Antibody mutations against an SH3 domain-containing protein from Xanthomonadaceae

This site posed a problem of mixed chemistry: arginines and glutamates lay beside small nonpolar side chains and exposed backbone, so a binder had to accommodate both charges while covering the surface between them. The target was an SH3 domain-containing protein from Xanthomonadaceae, and the binder an antibody Fv. Every structure and outcome here was predicted by computer, and no binding was measured.

Target sequence: MLATPVYETEVEAAYAGAINRPEPRPIAALRQGETVRVVDDAHGKDYWVCRVRKADGQTGWVPCLSLDFRAR

Starting antibody: VH: EVQLQQSGPELVKPGASVKISCKASGYTFTDYWMNWVKQSPEKSLEWIGEMLVDTELITYNQNFKAKATLTVDQSSSTAYMQLKSLTSEDSAVYYCARRKPGWDSDPTPGMDVWGTGTTVTVSS VL: DIQMTQSPASLSASVGATVTITCRTSENVDNKLAWYQQRQGKSPQLLVYAASNLADGVPSRFSGSGSGTQYSLKINSLQSEDVARYYCQHYRFSTLTFGGGTQLEIK

Numbering ran sequentially along each chain. At the start, target Arg25 formed a salt bridge with heavy-chain Glu50 and lay near heavy-chain Arg99, while heavy-chain Trp33 covered target Pro26 and Ile27. Each mutant was made from the best design so far and compared with it.

1. Light-chain Arg92Glu came out behind in the prediction. The original arginine, in CDR-L3, only grazed target Arg25. An acid might have seemed a better neighbor, but the mutant could not be placed reliably on the target, leaving no contacts to explain the result.

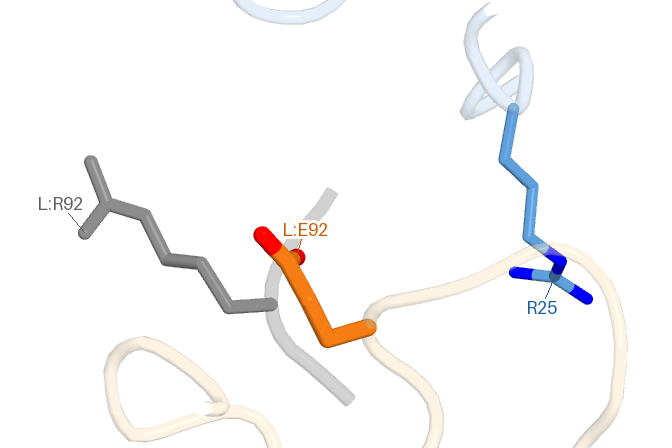
Light-chain Arg92Glu near target Arg25, with the old side chain gray, the new one orange and the target blue. Throughout, dashed lines are the polar contacts of just the one model drawn; a bond that most other predictions lack is treated as absent in the text.

2. Heavy-chain Arg99Gln was predicted to stabilize the complex and was carried forward. In CDR-H3, the arginine had put a positive charge beside target Arg25; the neutral glutamine hydrogen-bonded to it instead, probably relieving repulsion. Heavy-chain Gly102 also gained a backbone hydrogen bond with target Ile27.

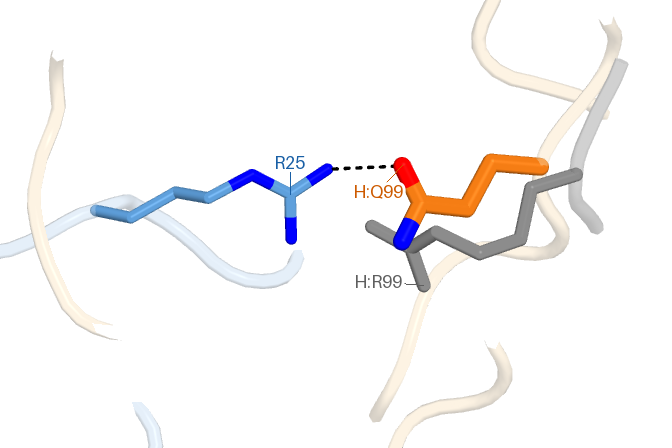
Heavy-chain Arg99Gln with target Arg25.

3. Light-chain Ser94Asp left the prediction about level and was not kept. Both residues lay against target Glu23 and hydrogen-bonded to it backbone to backbone, an interaction that may depend little on the side chain.

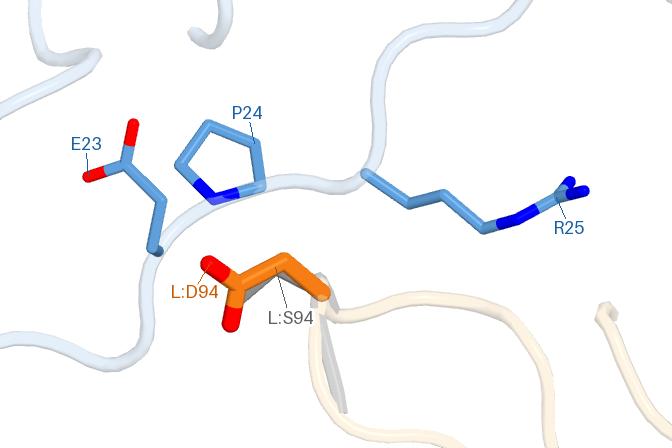
Light-chain Ser94Asp with target Glu23, Pro24 and Arg25.

4. Heavy-chain Trp103Asn made little predicted difference, so tryptophan stayed. Its ring had spread over target Val6, Ala28, Lys54, Gln58 and Thr59, whereas asparagine touched only Gln58. A new hydrogen bond from heavy-chain Asp104 to target Trp61 may have offset part of the loss.

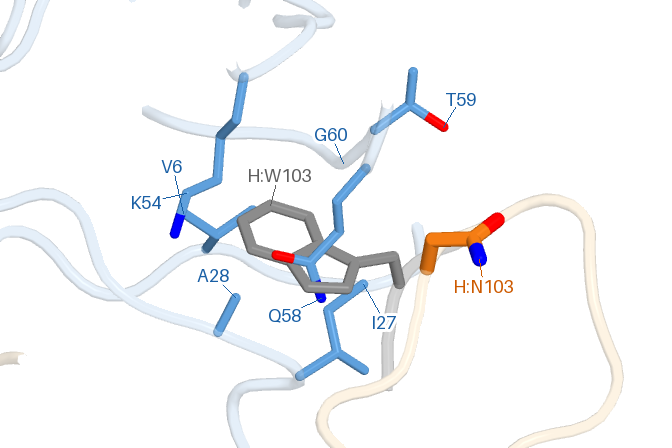
Heavy-chain Trp103Asn with target residues including Val6, Ala28 and Gln58.

5. Light-chain Arg92Glu, now alongside heavy-chain Gln99, came out ahead in the prediction and was retained. Old and new residues both made a backbone hydrogen bond with target Arg25, and heavy-chain Trp33 gained contact with target Ala28. The glutamate sat near target Glu12, so local charge did not explain the gain. Its effect evidently depended on heavy-chain position 99, the only difference from the first mutant.

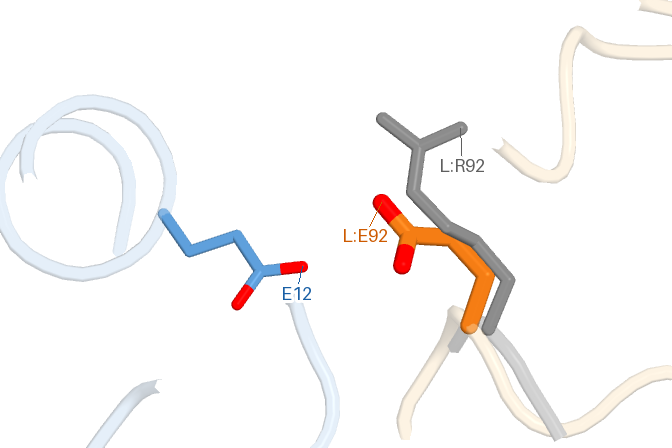
Light-chain Arg92Glu with target Glu12.

6. Light-chain Leu96Val was predicted to destabilize the complex severely. Leucine had rested against target Arg25, and with valine the model found no dependable arrangement. The shorter side chain may have been unable to reach the arginine.

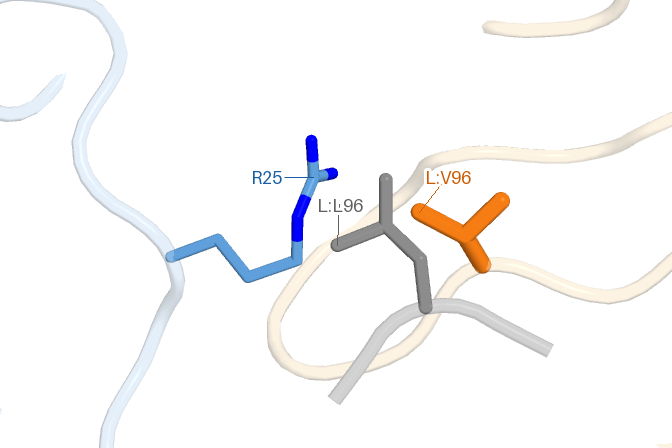
Light-chain Leu96Val with target Arg25.

7. Heavy-chain Leu57Ala with light-chain Tyr91Phe fell far behind in the prediction. The CDR-H2 leucine had covered target Ala29, while the tyrosine only brushed target Arg25. The mutant's position on the target was uncertain, and the loss of nonpolar bulk could not be separated from the loss of the hydroxyl.

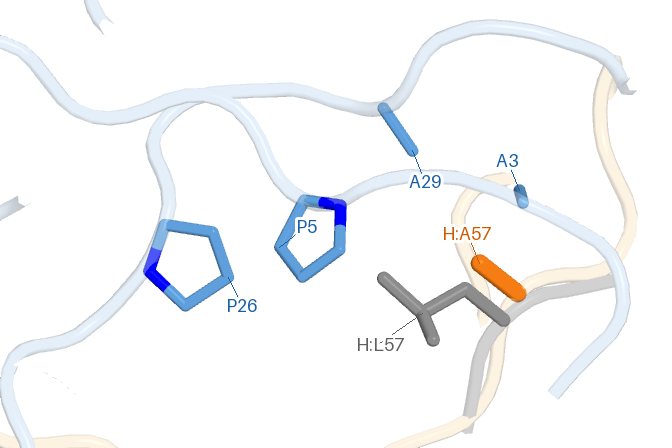
Heavy-chain Leu57Ala with target Ala3, Pro5, Pro26 and Ala29.

8. Heavy-chain Gln99Arg with light-chain Asp30Asn was predicted to be strongly destabilizing, and no reliable complex emerged. The pair removed an acid near target Glu12, but also replaced the hydrogen-bonding partner of target Arg25 with a like charge. The restored arginine was the likelier cause, given the second mutant, although neither mutation was isolated here.

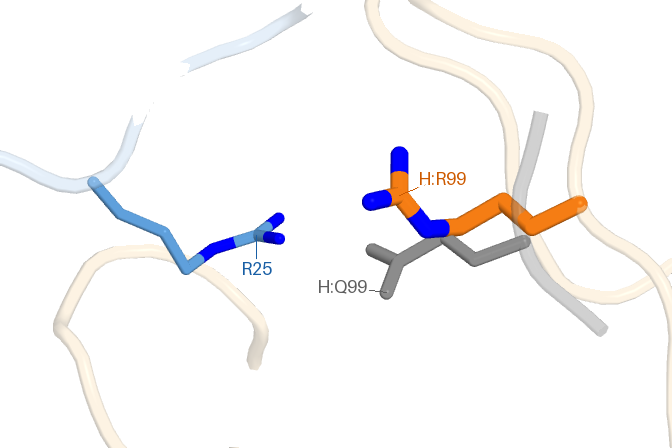
Heavy-chain Gln99Arg with target Arg25.

9. With heavy-chain Gly102Arg, the design came out far behind in the prediction. Glycine had hydrogen-bonded to the backbone of target Ile27, and the mutant had no well-defined placement. That close approach may have required glycine's small size or flexibility.

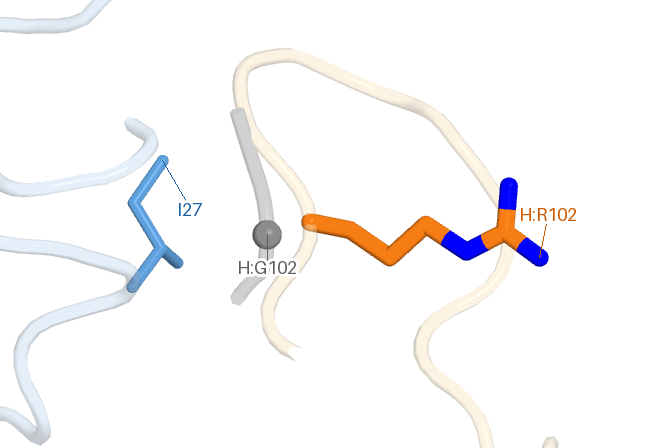
Heavy-chain Gly102Arg with target Ile27.

10. Heavy-chain Asp104Lys was predicted to destabilize the complex greatly. Aspartate had lain against target Gln58 and Thr59, hydrogen-bonding to the threonine's backbone and side chain. The lysine mutant could not be positioned with confidence, plausibly because a long cation could not replace a short hydrogen-bond acceptor.

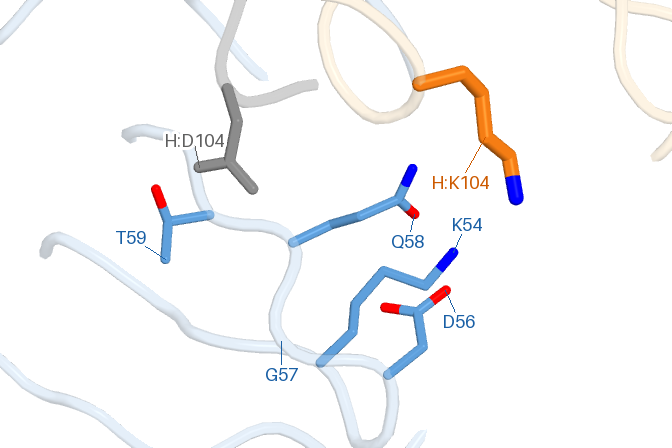
Heavy-chain Asp104Lys, laid onto the earlier design's pose, with target Lys54, Gln58 and Thr59.

11. Heavy-chain Glu56Arg with light-chain Thr95Pro came out ahead in the prediction, and both were carried forward. Neither position touched the target consistently, before or after. Elsewhere, heavy-chain Leu57 gained target Met1 and Pro5, and light-chain Ile2 reached target Pro22. The benefit may have come through loop shape, but neither mutation could be credited alone.

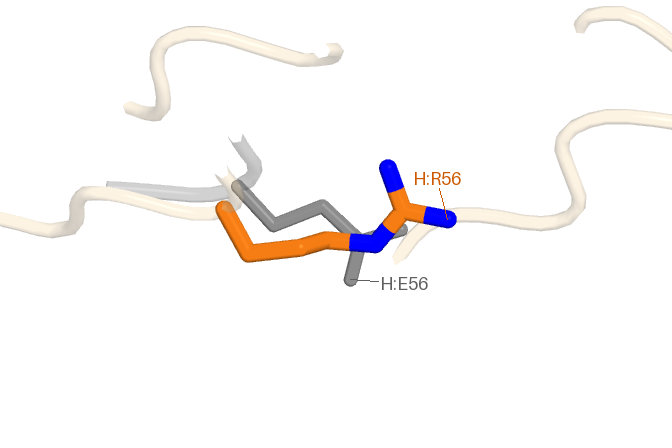
Heavy-chain Glu56Arg, with no target residue close enough to be drawn.

12. Light-chain Glu92Ile brought a large predicted destabilization. It removed the charge near target Glu12, yet the model no longer settled on a complex. A branched, nonpolar residue may have disturbed the backbone hydrogen bond to target Arg25 that both arginine and glutamate had supported alongside heavy-chain Gln99.

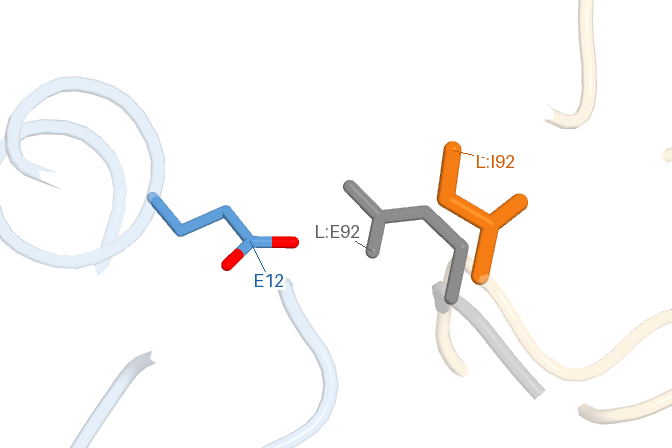
Light-chain Glu92Ile with target Glu12.

13. Heavy-chain Gly102Lys with heavy-chain Asp104Thr finished far behind in the prediction, without a trustworthy placement. Glycine had bonded to the backbone of target Ile27, while aspartate bonded to target Thr59 and now formed a salt bridge with target Arg51. Either loss might have sufficed, judging by the earlier single mutants at these positions.

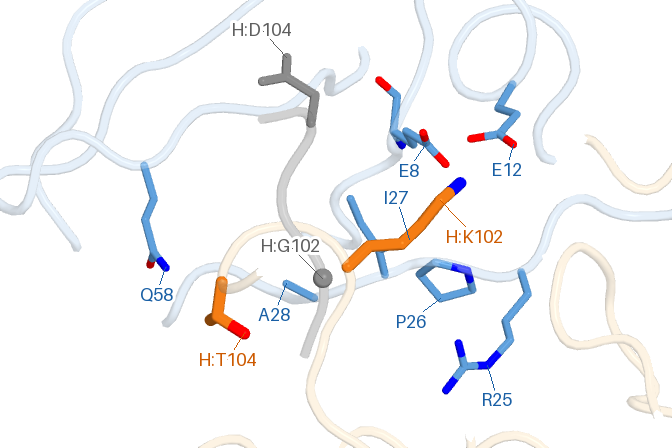
Heavy-chain Gly102Lys and Asp104Thr, laid onto the earlier design's pose, with target residues including Ile27, Ala28 and Gln58.

14. Light-chain Tyr91Val was predicted to destabilize the complex markedly. Both residues merely skimmed target Arg25, so direct contact explained little. Heavy-chain Trp33 lost target Ala28 and heavy-chain Leu57 lost target Met1, suggesting that tyrosine had supported the surrounding loops.

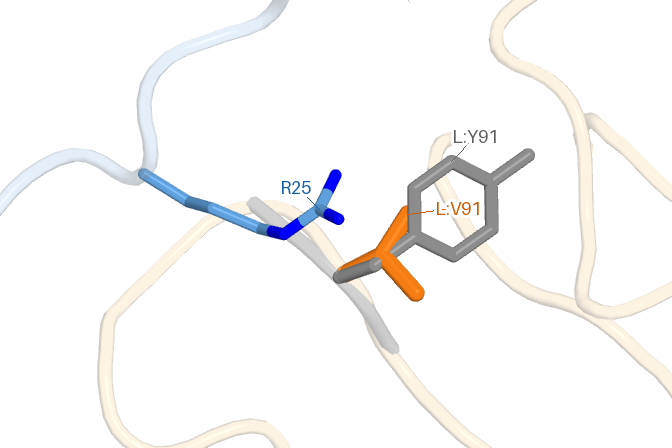
Light-chain Tyr91Val with target Arg25.

15. Light-chain Lys32Tyr came out behind in the prediction. The CDR-L1 lysine had formed salt bridges with target Glu8 and Glu12, whereas tyrosine offered only a hydrogen bond to Glu8. A neutral hydroxyl was apparently a poor substitute for positive charge at this acidic patch.

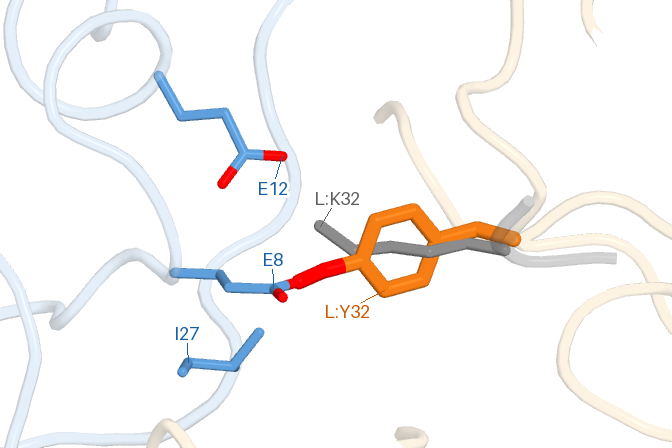
Light-chain Lys32Tyr with target Glu8, Glu12 and Ile27.

16. For heavy-chain Leu57Ser, the predicted destabilization was large. Leucine had covered target Met1, Pro5 and Ala29; serine scarcely reached target Ala3 and Ala29, and heavy-chain Trp33 lost target Pro26. This nonpolar patch seemed to need a sizeable hydrophobic partner, consistent with the earlier mutant carrying alanine here.

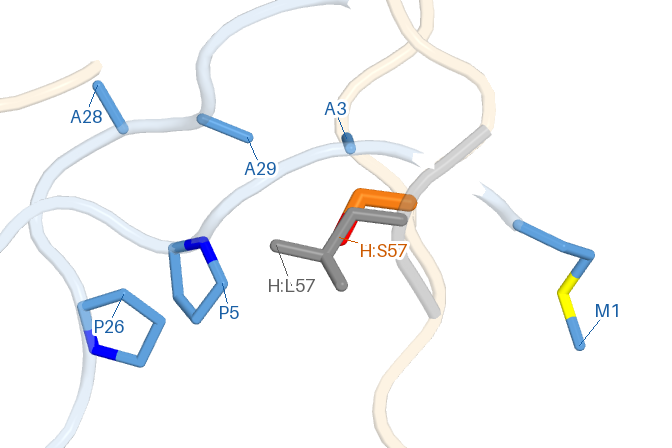
Heavy-chain Leu57Ser with target residues including Met1, Pro5 and Ala29.

17. Heavy-chain Thr55Trp with heavy-chain Asp104Lys came out far behind in the prediction and yielded no credible arrangement. Threonine had fitted against target Ala29 and Arg31, and aspartate had engaged target Arg51 and Thr59. Because the lysine alone had already caused a large setback, the tryptophan's effect remained unknown.

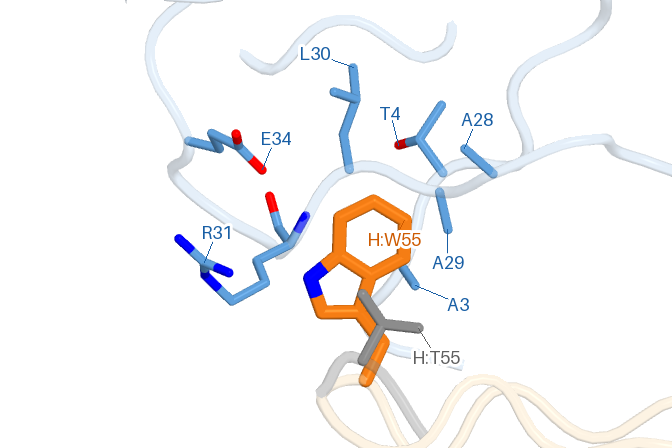
Heavy-chain Thr55Trp, laid onto the earlier design's pose, with target residues including Ala29 and Arg31.

18. Heavy-chain Trp103Asn, in this later background, was predicted to stabilize the complex and was kept. The tryptophan's broad contact with target Val6, Ala28, Lys54, Gln58 and Thr59 gave way to packing and a hydrogen bond at Gln58. That bond, absent with asparagine in the fourth mutant, may explain the different outcome.

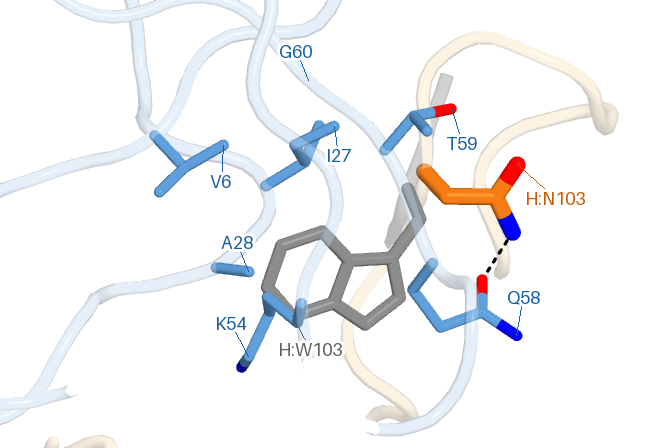
Heavy-chain Trp103Asn with target residues including Ala28, Gln58 and Thr59.

That last mutant was the best design overall, carrying heavy-chain Glu56Arg, Arg99Gln and Trp103Asn with light-chain Arg92Glu and Thr95Pro. It came out far ahead of the start in the prediction, with a confidently modelled interface.

Final antibody: VH: EVQLQQSGPELVKPGASVKISCKASGYTFTDYWMNWVKQSPEKSLEWIGEMLVDTRLITYNQNFKAKATLTVDQSSSTAYMQLKSLTSEDSAVYYCARQKPGNDSDPTPGMDVWGTGTTVTVSS VL: DIQMTQSPASLSASVGATVTITCRTSENVDNKLAWYQQRQGKSPQLLVYAASNLADGVPSRFSGSGSGTQYSLKINSLQSEDVARYYCQHYEFSPLTFGGGTQLEIK

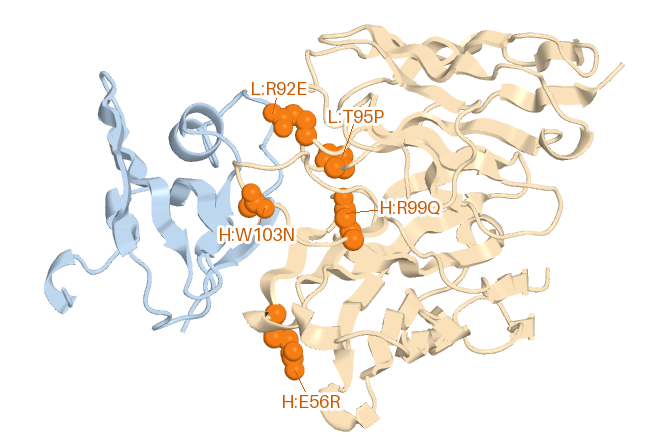
The final complex, with the target pale blue, the binder pale orange and the side chains that differ from the start as orange spheres.

The predictions favored surrounding target Arg25 with an acid at heavy-chain 50, a neutral amide at heavy-chain 99 and leucine at light-chain 96. They favored glycine at heavy-chain 102 against target Ile27, aspartate at heavy-chain 104 for target Arg51 and Thr59, and lysine at light-chain 32 for target Glu8 and Glu12. Target Pro5 and Ala29 suited leucine at heavy-chain 57, while light-chain Tyr91 seemed to give indirect support. Heavy-chain Trp33 over target Pro26 to Ala28, and heavy-chain Asp54 beside target Arg31, also carried the modelled interface but were never varied.

Glutamate at light-chain 92 and asparagine at heavy-chain 103 were favored only after other mutations were in place. The predictions argued against a positive charge at heavy-chain 99 or 104, a long side chain at heavy-chain 102, isoleucine at light-chain 92, loss of the charge at light-chain 32, and smaller residues at heavy-chain 57 or light-chain 91 and 96.